# Fitting a nanobody to the loops of a bacterial metal-binding protein

The site on this bacterial metal-binding protein is made mostly of loops, where acidic side chains lie among prolines and exposed backbone groups. Polar groups are comfortable in water, so a binder that covers them must offer something in return for the water it displaces. The binder here is a nanobody, a single antibody domain with three binding loops, CDR1 to CDR3, on a supporting framework.

Target sequence: MEPPKELEGHRFVGDKRIQRVHDLDSCAHEDVIGGICTSRSYATFGPDELREARNRGYKPAACCS

Starting nanobody: QVQLVESGGGLVRTGGSLRLSCAASGSISTKRAMKWYRQAPGLQREWIATINKNGNAGYASSVEGRFTGSRENEETVYLYLNNLEPEDTAVYYCEVRDYSERKRYWGQGTQVTVSS

All structures and binding outcomes described here come from computation, not from measurement. Residues are numbered sequentially along each chain, without an antibody numbering scheme.

At the start, binder R32 and K35 form salt bridges with target D25 and E30, respectively. Binder R97 and R104 pair with target E2, and binder Y99 rests against target P3, L24 and D25. Each variant is made from, and compared with, the baseline: the best design so far.

## N52Y

Variant N52Y has lower predicted affinity than the baseline. In CDR2, N52 lies against target A28, whereas the tyrosine variant cannot be placed on the target with confidence. The ring may be too bulky here, and N52 stays.

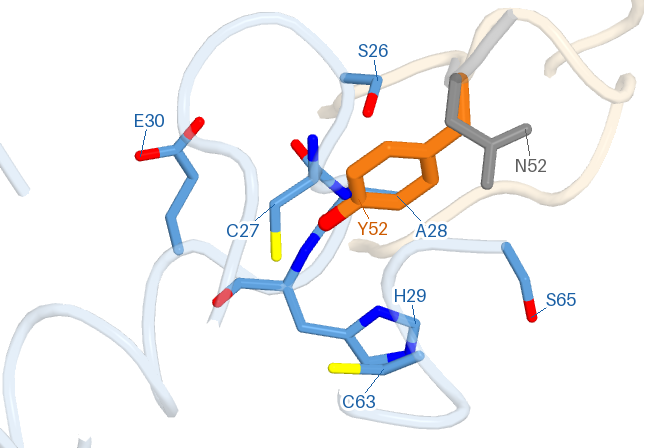
N52Y is laid onto the earlier pose, with the old side chain gray, the new one orange and target residues, including S26, A28 and E30, blue. The close-ups each come from a single predicted structure, whose polar contacts are dashed; the description keeps to bonds found in a majority of the models.

## R97H

R97H is expected to strengthen the complex. This CDR3 position gives up its salt bridge with target E2, and the histidine instead packs against target P3 and hydrogen-bonds to target E8. Binder Y99 and R104 gain packing with target L7 and P3, respectively, while binder Y37 loses target E2 and binder T50 loses its hydrogen bond to target E30. A compact polar ring seems to suit this proline-containing stretch better than a long cation. H97 joins the baseline.

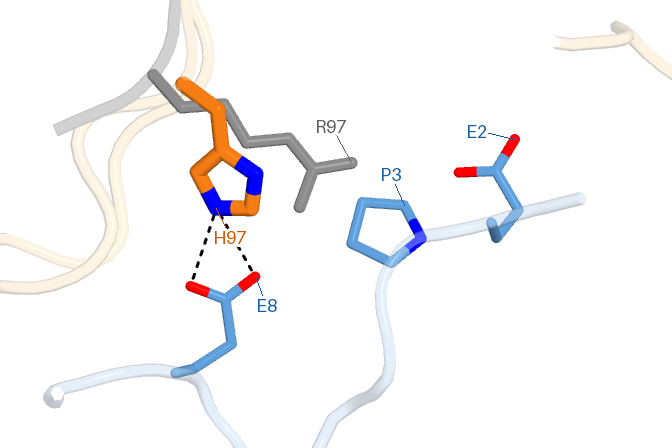
R97H is shown with target E2, P3 and E8.

## A33D and Y99W

Against the baseline, the variant carrying A33D and Y99W is predicted to bind far worse. Beforehand, A33 in CDR1 shares a backbone hydrogen bond with target D25, and Y99 in CDR3 nestles against target P3, L7 and L24. Afterwards, no reliable pose emerges. Aspartate may be repelled by target D25, or tryptophan may not fit, but the effects cannot be separated. Neither is kept.

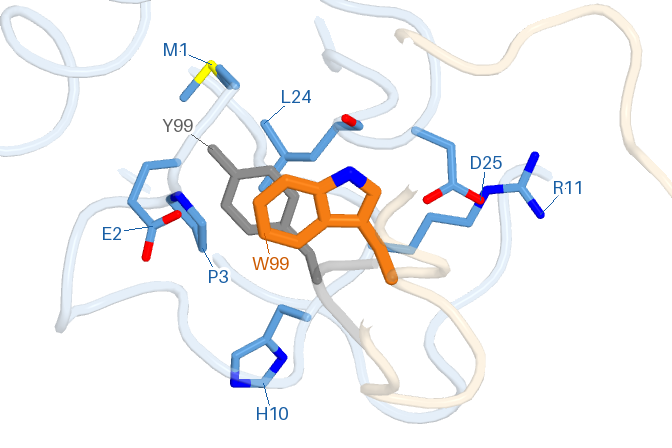
Y99W is shown with target residues including P3, L24 and D25.

## K35R

K35R makes a stronger predicted binder than the baseline. In CDR1, arginine preserves lysine's packing and salt bridge with target E30, which lies in a helix, and adds a hydrogen bond to the backbone of target L24. Its branched guanidinium group probably helps by serving both partners at once.

The pose shifts, moving binder A33 from target S26 onto D25 and bringing binder Y37 against target P3. R35 is kept. In this new baseline, binder Y99 lies along target G9, H10, R11 and D25 and hydrogen-bonds to that aspartate.

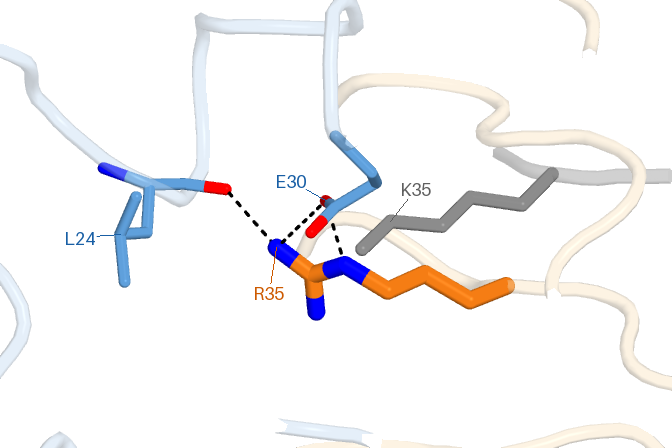
K35R is shown with target L24 and E30.

## A57V

Computed affinity after A57V stands far below that of the baseline. Either side chain at this CDR2 position only grazes target A28, so the local contacts do not explain the loss. The pose does move, returning binder A33 to target S26 and parting binder Y37 from target P3, which suggests an indirect effect of the branched valine. A57 stays.

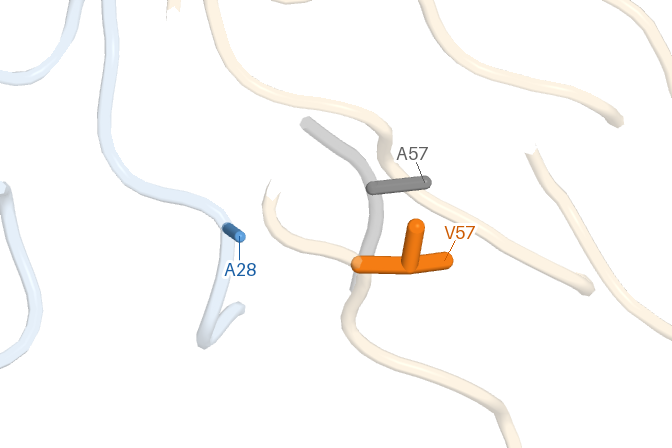
A57V is shown with target A28.

## Y99F

Y99F produces much looser modelled binding than the baseline. Phenylalanine retains the ring but lacks the hydroxyl with which tyrosine can hydrogen-bond to target D25, and the variant finds no dependable placement. That bond plausibly anchors CDR3, and Y99 is retained.

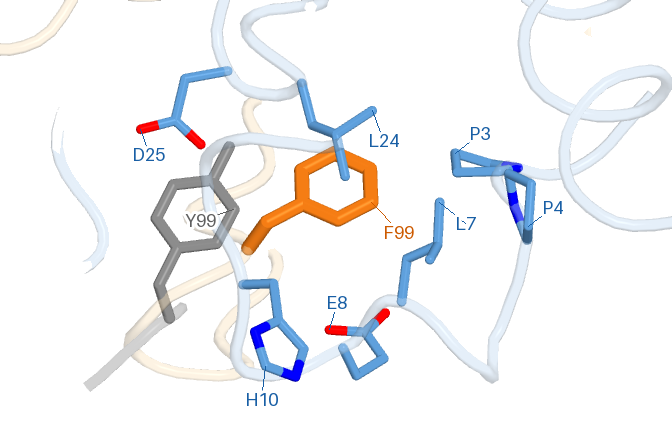
Y99F is shown with target residues including P3, H10, L24 and D25.

## Y99A

Variant Y99A has far lower predicted affinity. Alanine still touches target G9, H10 and R11, but neither packs against nor bonds to target D25. Binder R32 also loses its packing there, as does binder Q44 at target E2. Touching the loop without reaching the aspartate appears insufficient, and the baseline stands.

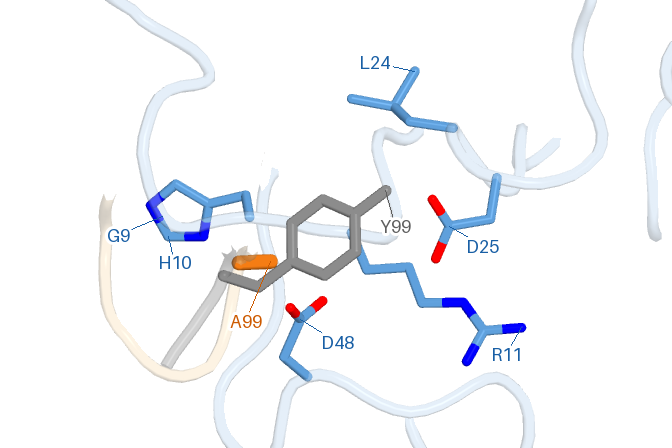
Y99A is shown with target residues including G9, H10, R11 and D25.

## K31G and Y99T

Together, K31G and Y99T are expected to weaken the complex. Position 31 in CDR1 only brushes target D25 in either form. Threonine maintains the packing along target G9 to R11 but loses target D25, probably because its hydroxyl sits on too short a side chain. The penalty is milder than for Y99A, for reasons the contacts leave unclear. Both changes are dropped.

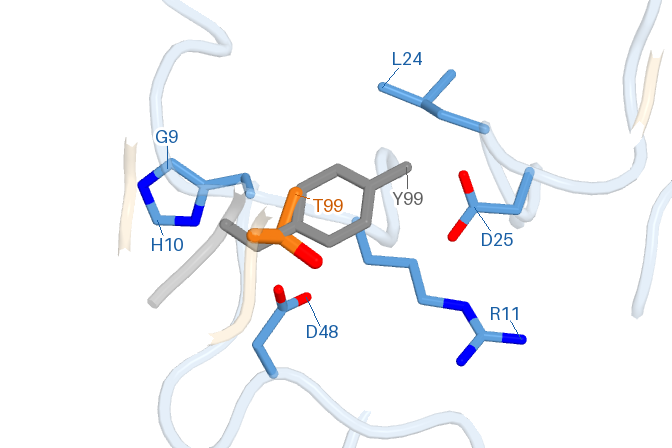
Y99T is shown with target residues including G9, H10, R11 and D25.

## R32H and R35K

With R32H and R35K, the nanobody is predicted to bind worse than the baseline. Histidine replaces the CDR1 salt bridge to target D25 with a hydrogen bond. Lysine holds on to target E30 but releases the backbone of target L24, and the pose shifts. The result agrees with the earlier gain from K35R, although either change could contribute. Both arginines remain.

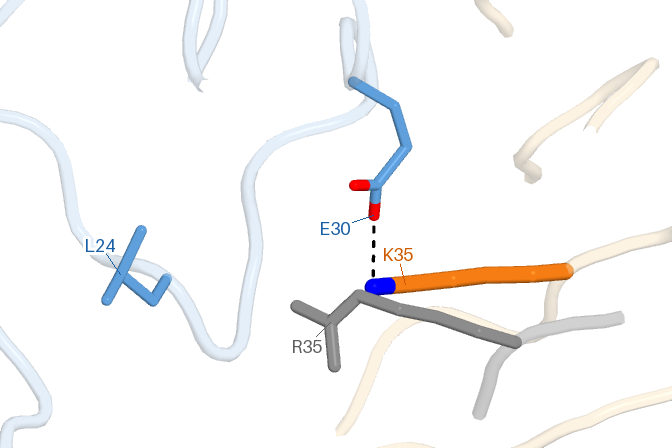
R35K is shown with target L24 and E30.

## G58R

G58R makes a much weaker binder in the prediction. This CDR2 glycine sits at the fringe of target A28, and with arginine the binder's placement becomes uncertain. There may be no room for a long side chain, or the backbone may need glycine's flexibility. G58 stays.

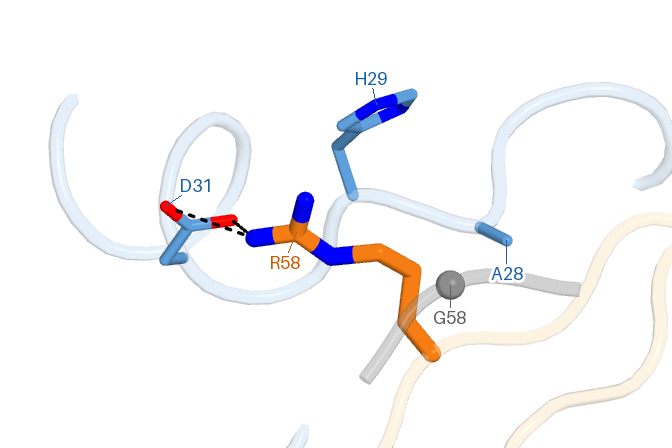
G58R is shown with target A28, H29 and D31.

## N56Y and R102K

Predicted affinity after N56Y and R102K stands above that of the baseline. Position 56 in CDR2 scarcely meets target A28 as either residue. In CDR3, lysine keeps arginine's packing against target G9 but loses its hydrogen bond to the backbone of target E8. These contacts do not explain the gain, and neither change can be credited alone. Both enter the baseline.

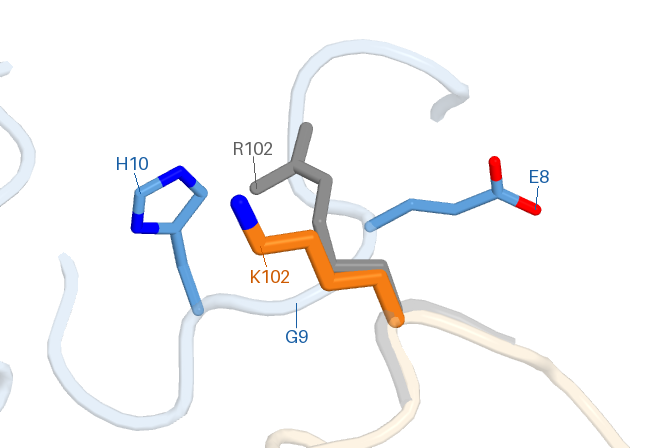
R102K is shown with target E8, G9 and H10.

## Y99F with Y56 and K102 in place

Compared with the updated baseline, Y99F produces much looser predicted binding. The ring leaves its place along target G9 to R11 for target P3 and L24 as the pose shifts. The backbone of binder F99 hydrogen-bonds to target G9 and D25, but this apparently cannot replace the arrangement that the hydroxyl supports. The change is discarded.

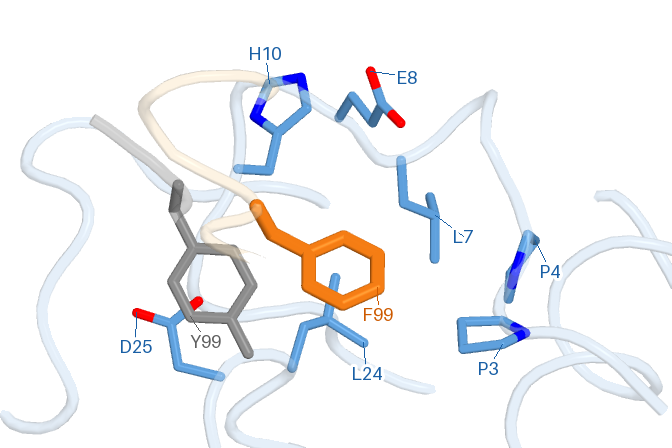
Y99F is shown with the old binder laid onto the new pose, near target P3, L24 and D25.

## K31M and Y99F

The variant combining K31M and Y99F has far lower computed affinity. Binder K31 has only a glancing contact with target D25, whereas binder Y99 hydrogen-bonds to it, and the new pair yields no trustworthy pose. The missing hydroxyl could account for the loss, with no sign of rescue by methionine. Neither change is kept.

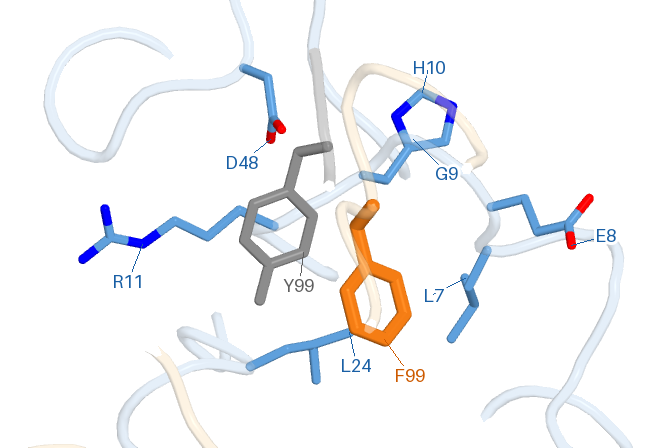
Y99F is laid onto the earlier pose, near target G9, H10, R11 and L24.

## R32Y

R32Y is expected to weaken the complex greatly. Arginine forms a salt bridge with target D25 despite lying near the like charge of target R11. Tyrosine merely packs against the aspartate, and the shifted pose puts binder K31 near target R11 instead. The salt bridge seems worth more than the repulsion costs, and R32 stays.

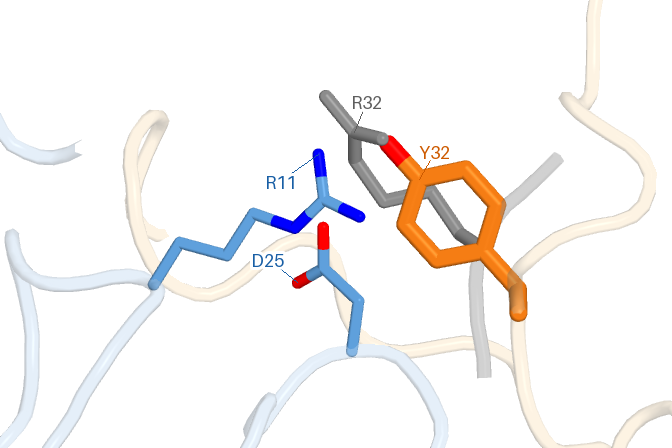
R32Y is shown with target R11 and D25.

## A57V and Y99F

The variant with A57V and Y99F is predicted to bind far worse than the baseline. Valine makes no lasting contact with the target, while phenylalanine moves to target P3 and L24 in a shifted pose. Each change is unfavorable alone, and neither appears to compensate for the other. Both are set aside.

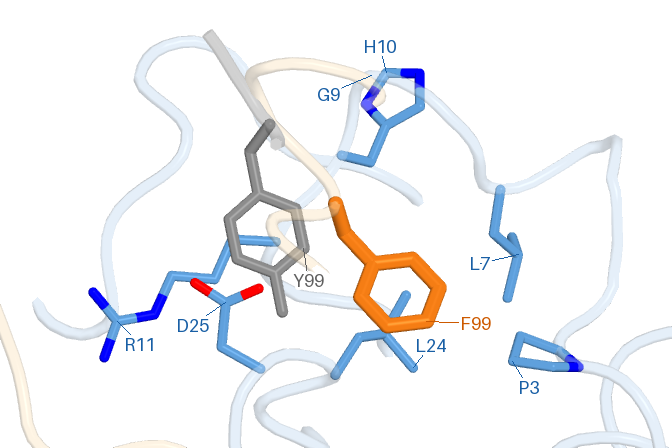
Y99F is shown with target residues including P3, G9, L24 and D25.

## T30G and Y99F

T30G with Y99F gives a much weaker modelled binder. Position 30 in CDR1 has no persistent target contact before or after. Phenylalanine again settles against target P3 and L24, and framework R45 loses its salt bridge with target E2. Y99F is the likelier cause, given its behavior alone, and the baseline is unchanged.

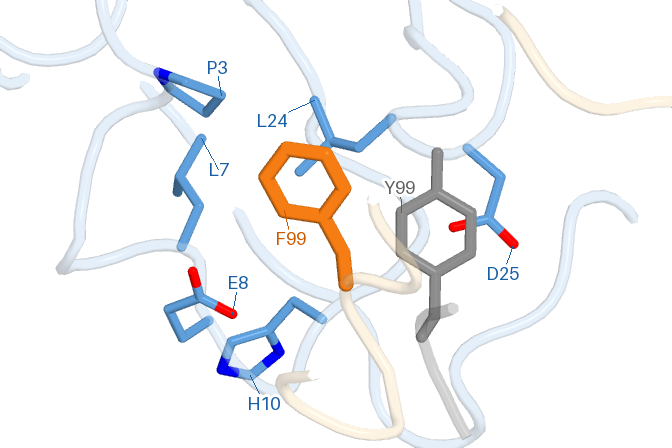
Y99F is shown with the old binder laid onto the new pose, beside target P3, H10, L24 and D25.

## The resulting design

The best design overall carries K35R, N56Y, R97H and R102K. It is predicted to bind far better than the starting nanobody, and its interface is modelled with moderate confidence.

Final sequence: QVQLVESGGGLVRTGGSLRLSCAASGSISTKRAMRWYRQAPGLQREWIATINKNGYAGYASSVEGRFTGSRENEETVYLYLNNLEPEDTAVYYCEVHDYSEKKRYWGQGTQVTVSS

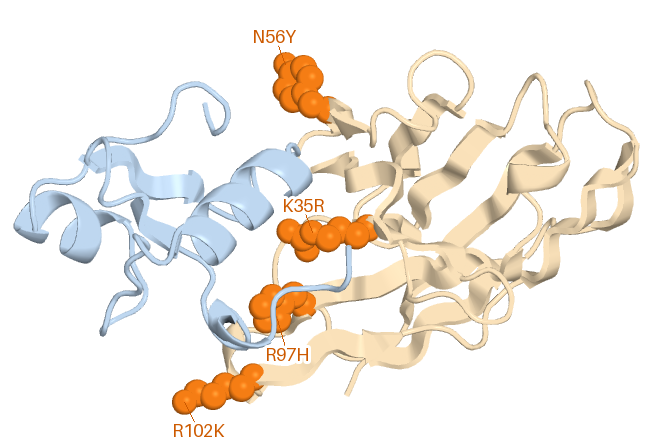
The whole complex shows the target in pale blue, the binder in pale orange and the side chains that differ from the start as orange spheres.

## What this target asks of a binder

The predictions favor polar side chains with the reach to engage target D25 and E30. On the binder, that means arginine at 32 for a salt bridge to the aspartate, tyrosine at 99 for packing and a hydrogen bond to the same residue, and arginine at 35 to link the glutamate with the target's L24 backbone. They also favor a compact histidine at 97, which ends up beside target E8 and G9, while binder Y37, R104 and W106 surround target P3. Binder Y56 and K102 are supported only as a pair.

The predictions argue against replacing binder Y99, even with phenylalanine, and against giving up the charge of binder R32. They also discourage the larger residues tried at CDR2 positions 52, 57 and 58, where small side chains fare better beside target A28.